# Nanobody design against an Elysia crispata integrase zinc-binding domain-containing protein

Target, the integrase zinc-binding domain-containing protein from Elysia crispata: MPVSAADIAAETKKDPTLAGVLQFTQNGWPSYVDEENLKPYFQRKEELTVESGVLQWGLRVIIPQKFRQRMLQELYENHQGMNKTKAIARSYVYWPNLDRDIETYGKRM

Starting nanobody, numbered sequentially along the chain: EVQLVESGGGLVQTGDSLRLSCAASGSNTENLPMAWFRQAPGKQRELVARVADILFNLYADFAKVRFTISRDTAKQTVYLQMSSLRPEDTAVYYCAVQRNGKDYWGQGTQVTVSS

Predicted starting complex, target first:
């Protein structure tokens, strides 16, 4: 079953990295961040939005860690090969190292 | 490479309905997420609604009850059905599509809601 917006919102508040990203996006970012996990989001901070607890980068939905494996499974369900899966994924979702995770998942199939 | 043309805007009265259209051309937008944004004078551009075939639709809180986003894949067209329009809905409405990590925007269509 597909991951719902409510599932994403609930998990985003619990995700160790994304809970912080959510708060910074809603309340303002500091001048710099030291934590490596936050840097990709800090670099994109001007393009991050929150709607109903769901983080987005542009039109891409930011997926919490817990759901990334399941998201990869859903992206591959159409049996489209690795390059096409990357193109589709880049249009719909974001998380750091998305392309590498797609490659790693595809090799196990 | 993707071109978006919005239409259907205009001057309407409070309580009216209006349907905006966004026709895509150039590259095929099938299976790409598409969205409507709006920008009122003196305000930041804000999401109205997002439609996607693989993931979920997403609506701004102000739009959840009164607006519906839909897509006609055969026509490469995305619609925004707006009902119960209010003066605060007055804005330029922009269509957007995300292709390969890049956002493409239309020119916008003006919606003006009078009292």
């Amino acid at each position: 079953m597909p991951v719902s917006a409510a599932d994403i919102a609930a998990e985003t508040k619990k995700d160790p990295t994304l809970a912080g990203v959510l708060q910074f996006t809603q309340n303002g970012w500091p001048s710099y961040v030291d934590e490596e996990n936050l840097k990709p989001y800090f670099q994109r901070k001007e393009e991050l939005t929150v709607e109903s607890g769901v983080l987005q980068w542009g039109l891409r939905v930011i997926i919490p860690q817990k759901f990334r494996q399941r998201m990869l499974q859903e992206l591959y369900e159409n049996h489209q090969g690795m390059n096409k899966t990357k193109a589709i994924a880049r249009s719909y979702v974001y998380w750091p190292n998305l392309d590498r995770d797609i490659e790693t998942y595809g090799k196990r199939m | 490479e993707v071109q978006l043309v919005e239409s259907g805007g205009g001057l309407v009265q409070t309580g009216d309905s209006l349907r905006l259209s966004c026709a895509a051309s150039g590259s095929n937008t099938e299976n790409l997420p598409m969205a409507w944004f709006r920008q009122a004078p003196g305000k930041q551009r804000e999401l109205v609604a997002r439609v996607a075939d693989i993931l979920f639709n997403l609506y701004a809180d102000f739009a959840k009850v009164r607006f519906t986003i839909s897509r006609d894949t055969a026509k490469q067209t995305v619609y925004l059905q707006m009902s119960s329009l209010r003066p605060e809905d007055t804005a330029v409405y922009y269509c957007a599509v995300q292709r390969n990590g890049k956002d493409y925007w239309g020119q916008g269509t003006q919606v003006t809601v009078s009292s």

All structures and outcomes here were predicted computationally, and none has been tested by experiment.

## CDR3 and target Arg90

The first step mutated binder asparagine 100 to aspartate and gave a better predicted binder. In CDR3, Asn100 had only grazed target Ala87 and Ser91. Asp100 packed against Ala87, made a backbone hydrogen bond to Ser91 and formed a salt bridge with Arg90. Aspartate is about the size of asparagine, so the gain probably came from placing a negative charge beside that helical arginine. This became the best design so far.

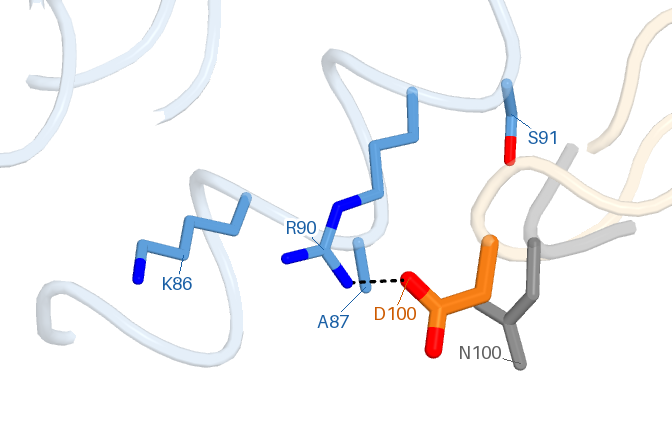
Asparagine 100 to aspartate near target Ala87, Arg90 and Ser91, with the old side chain in gray, the new one in orange and target residues in blue. These views use one predicted model apiece and draw its polar contacts as dashes; the description keeps to bonds found in a majority of the models.

## Around target Tyr92 and Val61

Mutating asparagine 31 to tyrosine in CDR1 was predicted to impair binding. The backbone hydrogen bond to target Tyr92 survived, and the new ring reached target Ile88. Elsewhere, binder Ala35 lost touch with target Leu59, and binder Asp100 with target Ala87. Fitting in the larger side chain may have shifted the nanobody at a cost greater than the new packing repaid. Asn31 was retained.

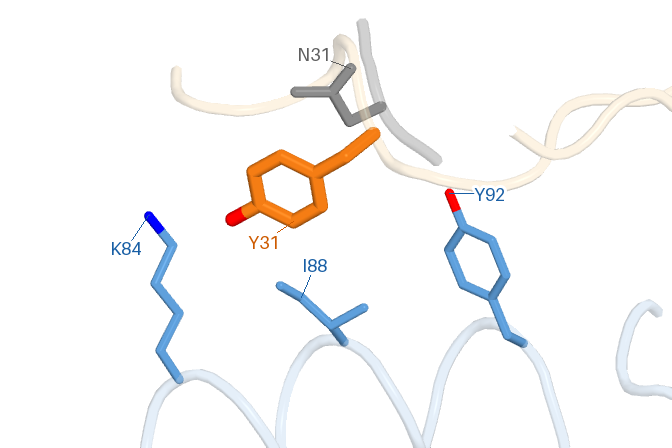
Asparagine 31 to tyrosine, with target Lys84, Ile88 and Tyr92.

Leucine 55 to isoleucine, in CDR2, also underperformed in silico and was set aside. Leu55 had rested against target Val61 and Met71. Ile55 kept both and added target Tyr92, while binder Asp61 gained a hydrogen bond to target Ser52. These contacts did not explain the decline, though a side chain that branches closer to the backbone may have fitted this hydrophobic patch less comfortably.

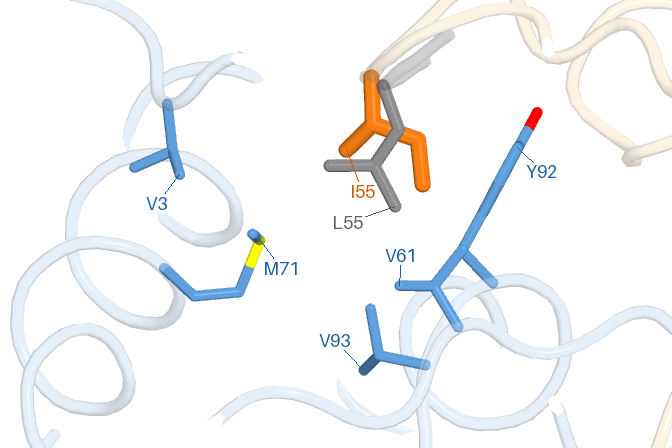
Leucine 55 to isoleucine among target Val61, Met71, Tyr92 and Val93.

## Beside target Leu59 and Arg60

Computed binding was about the same after glycine 101 to alanine. This CDR3 glycine had lain loosely against target Arg60, Arg90 and Ser91, and the alanine only brushed Arg60. Binder Asp61 gained its hydrogen bond to target Ser52, while binder Phe56 and Asp100 lost their packing on target Val54 and Ala87, respectively. The methyl group seemed tolerated but offered no net benefit, so Gly101 stayed.

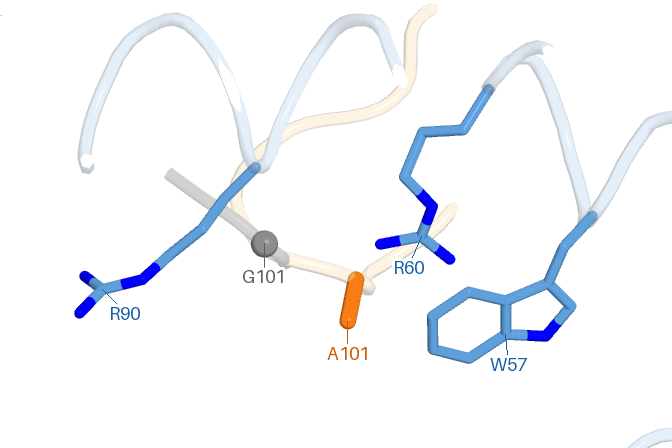
Glycine 101 to alanine, shown with target Trp57, Arg60 and Arg90.

With alanine 35 to lysine, computed binding went down sharply. Ala35, in CDR1, had packed against Leu59 in a target loop, whereas the mutant could not be placed reliably on the target. A long, charged side chain probably had neither room nor a polar partner where a methyl group had met a leucine. The mutation was dropped.

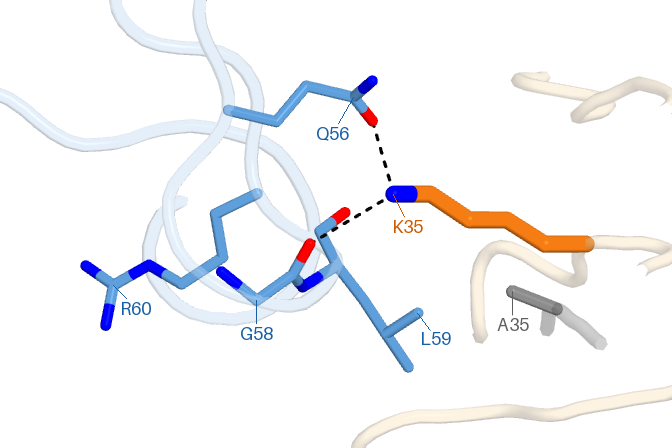
Alanine 35 to lysine near target Gln56, Gly58, Leu59 and Arg60.

## CDR2 and the target's N-terminal patch

Phenylalanine 56 to glutamine made a far poorer predicted binder. The CDR2 ring had lain against target Ser4, Ala5 and Ile8 near the N-terminus, and against the strand residues Val54 and Val61. With glutamine, no dependable binding mode emerged. A flexible, polar amide was likely a poor substitute for a broad ring on this mostly nonpolar surface.

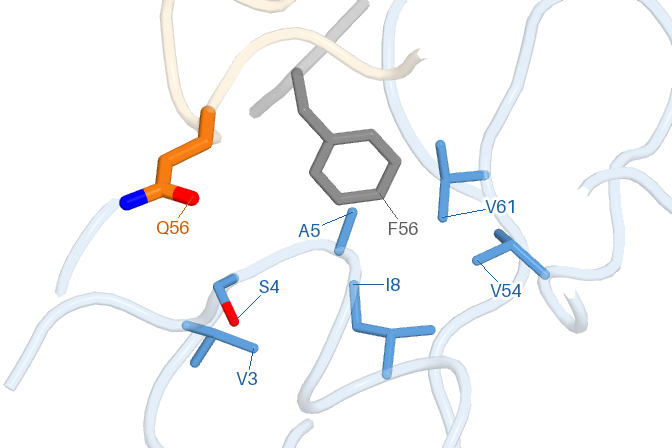
Phenylalanine 56 to glutamine, with target Ser4, Ala5, Ile8, Val54 and Val61.

The next step, phenylalanine 56 to isoleucine, was likewise expected to reduce affinity greatly. The side chain remained hydrophobic, yet the position of the nanobody again became uncertain. This suggested that the patch needed the reach and flat shape of the ring as well as its nonpolar character. The best design so far kept Phe56.

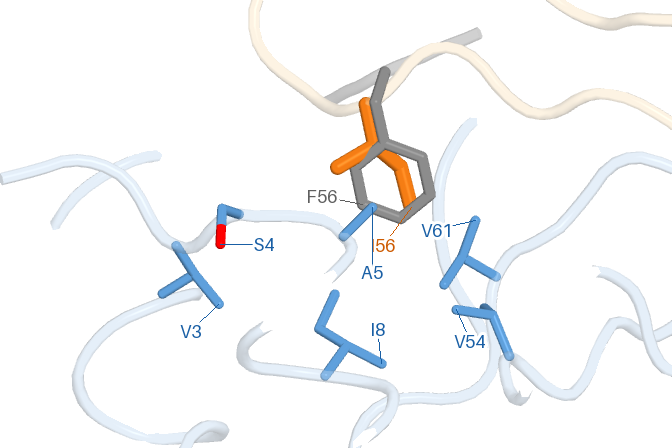
Phenylalanine 56 to isoleucine beside target Ala5, Ile8, Val54 and Val61.

## The base of CDR3

Alanine 96 to proline outperformed the best design so far in silico. Both residues packed against target Leu59. With proline in place, binder Pro33 also reached Leu59, and binder Asp61 made a backbone hydrogen bond to target Glu51. Against this, binder Leu58 left target Gln56, binder Asp100 left target Ala87, and binder Asp103 came near the like charge of target Glu47. Proline restricts the backbone and offers a small nonpolar ring, so it may have steadied CDR3 around the target leucine. Pro96 was carried forward alongside Asp100.

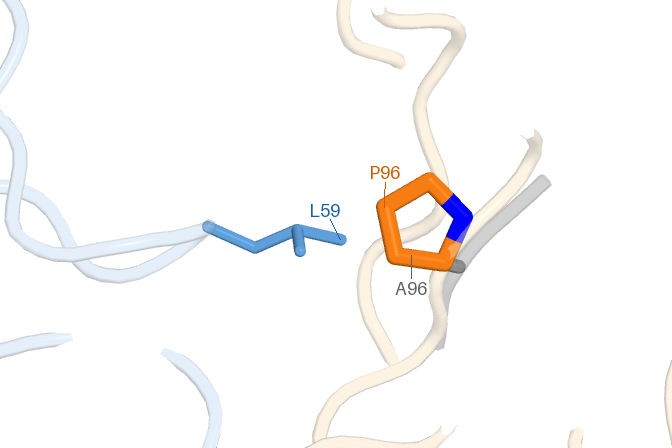
Alanine 96 to proline next to target Leu59.

## CDR2 around target Val54

Leucine 58 to phenylalanine was predicted to impair binding severely and was not kept. Binder Leu58 had packed on target Val54, but the mutant yielded no trustworthy complex from which to read new contacts. The wider, rigid ring may have been too bulky to lie against that strand.

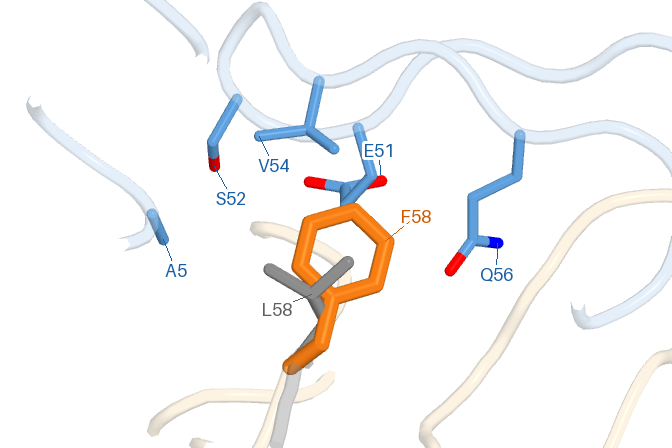
Leucine 58 to phenylalanine, with the variant laid onto the earlier design's pose near target Glu51, Ser52, Val54 and Gln56.

Phenylalanine 56 to arginine underperformed by a wide margin in silico. The ring's packing across target Ser4, Ala5, Ile8, Val54 and Val61 gave way to an uncertain placement. Arginine has length and a flat tip, but its charge would be costly to bury here, and none of those residues could neutralize it.

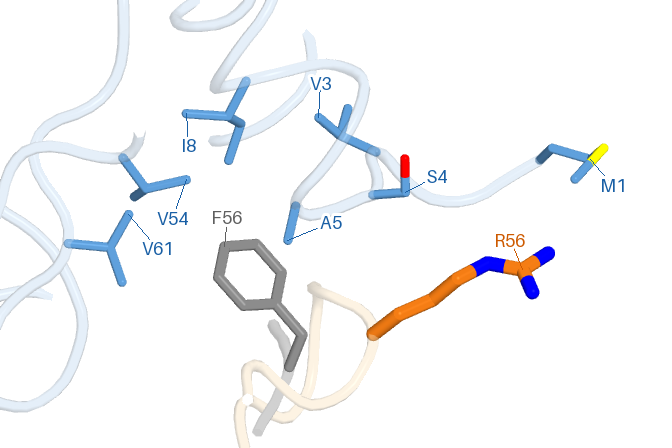
Phenylalanine 56 to arginine, with target Met1, Ser4, Ala5, Ile8, Val54 and Val61.

Computed binding also fell steeply with phenylalanine 56 to tyrosine. This mutation added only a hydroxyl group to the ring, yet it too left no well-defined complex. The hydroxyl may have lacked space or a hydrogen-bonding partner. Together, the substitutions pointed to a site selective for both shape and lack of polarity, and Phe56 remained.

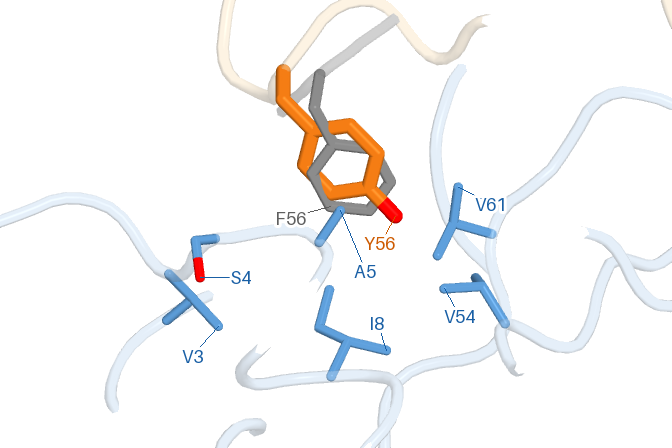
Phenylalanine 56 to tyrosine among target Ser4, Ala5, Ile8, Val54 and Val61.

## Along the helix bearing target Arg90 to Tyr92

Aspartate 100 to glycine was expected to reduce affinity substantially. Binder Asp100 had formed the salt bridge with target Arg90 and a backbone hydrogen bond to target Ser91, and the glycine variant could not be docked with any certainty. Glycine removed the charge and probably loosened CDR3 as well. That reading fitted the earlier advantage of aspartate over asparagine, and Asp100 was kept.

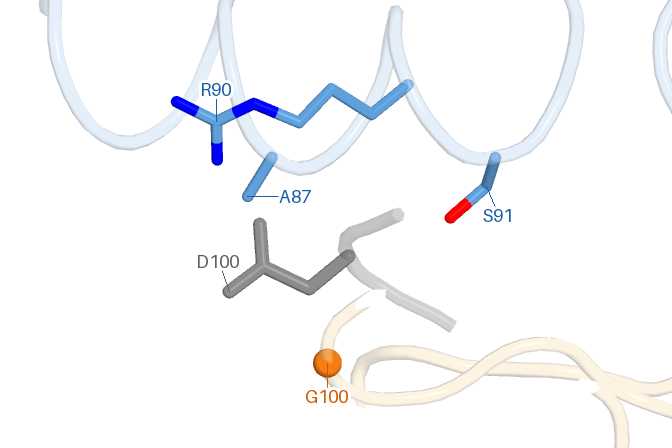
Aspartate 100 to glycine, shown with target Ala87, Arg90 and Ser91.

Isoleucine 54 to valine produced a much poorer predicted binder. In CDR2, Ile54 had packed against the ring of target Tyr92. Valine is only one carbon smaller, but no reliable arrangement was found for the mutant. The extra reach of isoleucine may have been needed for close packing, so it stayed.

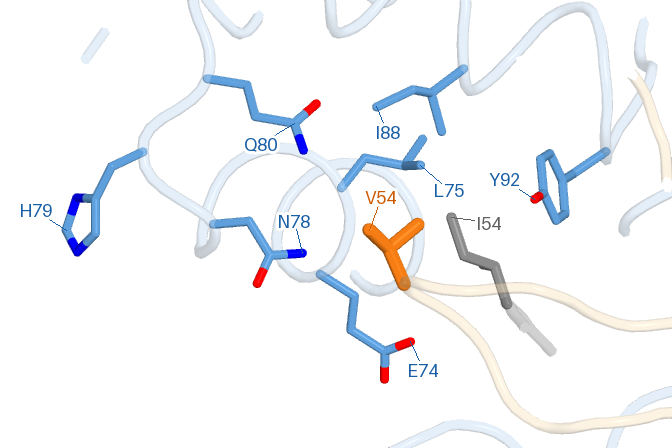
Isoleucine 54 to valine near target Leu75, His79, Ile88 and Tyr92.

After proline 33 to alanine, computed binding dropped heavily. This CDR1 proline had touched target Leu59, Ser91 and Tyr92, spanning the target's loop and helix. With alanine, the binding mode was unresolved. The mutation probably cost both nonpolar surface and the backbone rigidity that shaped CDR1, and it was discarded.

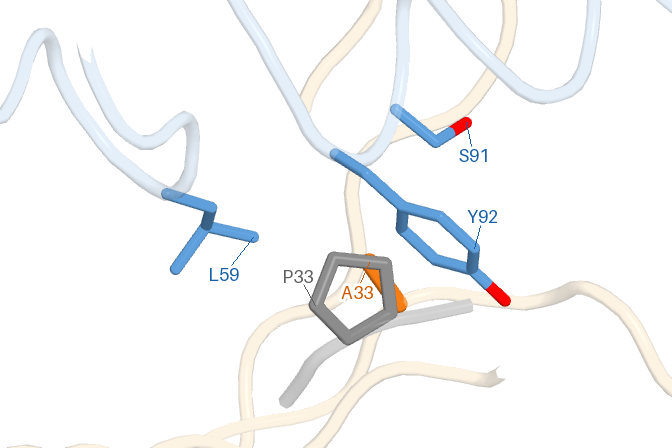
Proline 33 to alanine, with target Leu59, Ser91 and Tyr92.

## CDR1 and CDR2 at the edges of the site

Threonine 29 to phenylalanine was predicted to improve binding greatly, and it joined Pro96 and Asp100 in the best design so far. Neither the old nor the new CDR1 residue made lasting contact with the target, but the interface shifted elsewhere. Binder Leu32 gained a backbone hydrogen bond to target Tyr92, and binder Asp103 gained a hydrogen bond to the backbone of target Leu59. Binder Phe37 moved from Leu59 to target Thr49, while binder Ala35 and Arg50 lost their contacts with Leu59. The effect appeared indirect, perhaps because the ring packed within the nanobody and settled CDR1, although the contacts could not establish this.

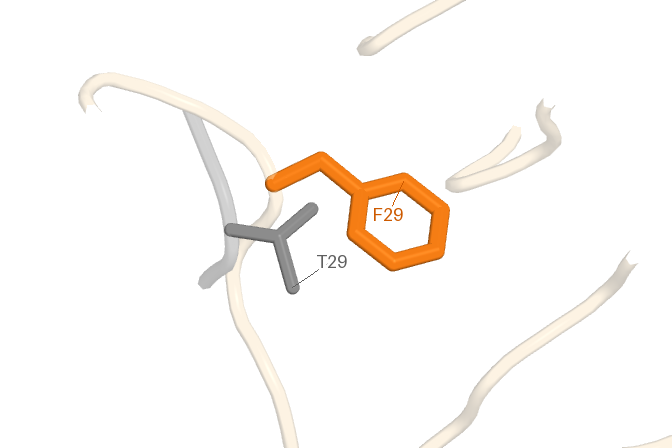
Threonine 29 to phenylalanine, with no target residue close enough to be drawn.

Leucine 58 to valine strongly underperformed in silico and was rejected. By this stage binder Leu58 lay against target Glu51 as well as Val54, and the shorter side chain left the complex poorly determined. Since phenylalanine had also fared badly, the position seemed to need a side chain of leucine's size and shape.

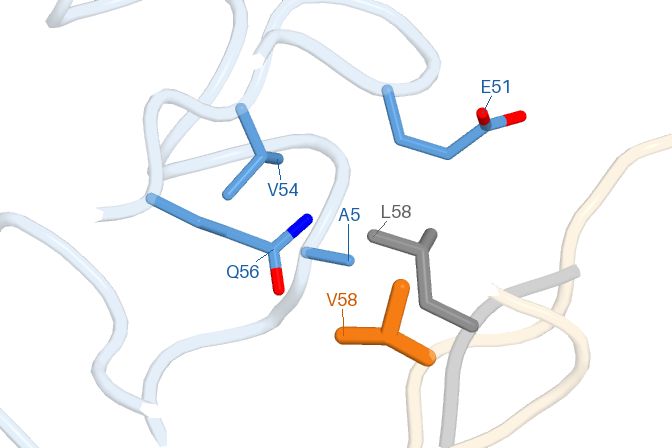
Leucine 58 to valine beside target Ala5, Glu51, Val54 and Gln56.

Leucine 32 to isoleucine left predicted binding essentially unchanged. Both CDR1 residues made the same backbone hydrogen bond to target Tyr92. A main-chain contact can survive a swap between similar side chains, which probably explained the tolerance. Leu32 was retained.

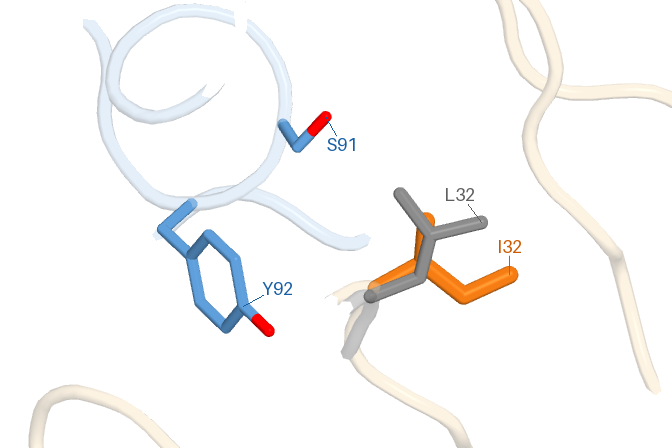
Leucine 32 to isoleucine near target Ser91 and Tyr92.

## The resulting complex

The best design overall combined threonine 29 to phenylalanine, alanine 96 to proline and asparagine 100 to aspartate. It was a far better predicted binder than the starting nanobody, and its interface was modelled with confidence.

Final nanobody: EVQLVESGGGLVQTGDSLRLSCAASGSNFENLPMAWFRQAPGKQRELVARVADILFNLYADFAKVRFTISRDTAKQTVYLQMSSLRPEDTAVYYCPVQRDGKDYWGQGTQVTVSS

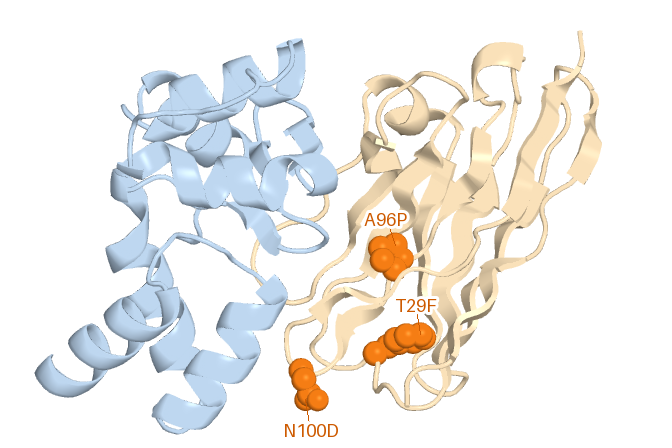
The whole final complex, with the target in pale blue, the binder in pale orange and the side chains that differ from the start as orange spheres.

## What the target wants from a binder

The predictions favored closely fitted nonpolar side chains in CDR2. The binder did best with phenylalanine at 56 on the patch around target Ala5, Ile8, Val54 and Val61, isoleucine at 54 against target Tyr92, leucine at 55 on target Val61 and Met71, and leucine at 58 on target Glu51 and Val54.

Around target Leu59, Ser91 and Tyr92, they favored compact, rigid residues, namely binder Pro33 and Pro96, with backbone hydrogen bonds from binder positions 31 and 32 to Tyr92. Phenylalanine at binder position 29 helped without a steady target contact of its own.

In CDR3, they favored acidic side chains near the target's arginines. Aspartate was the best residue tried at binder position 100, although its salt bridge to target Arg90 was not among the final model's contacts. In that model, binder Asp103 paired with target Arg60 and binder Gln98 hydrogen-bonded to target Ser91, but neither position was tested by mutation.

The predictions argued against smaller, polar or charged replacements for binder Phe56, resizing Leu58, trimming Ile54 or Pro33, and placing lysine at 35 or glycine at 100. Tyrosine at 31 and isoleucine at 55 were also worth avoiding, since each added a target contact yet lowered computed binding.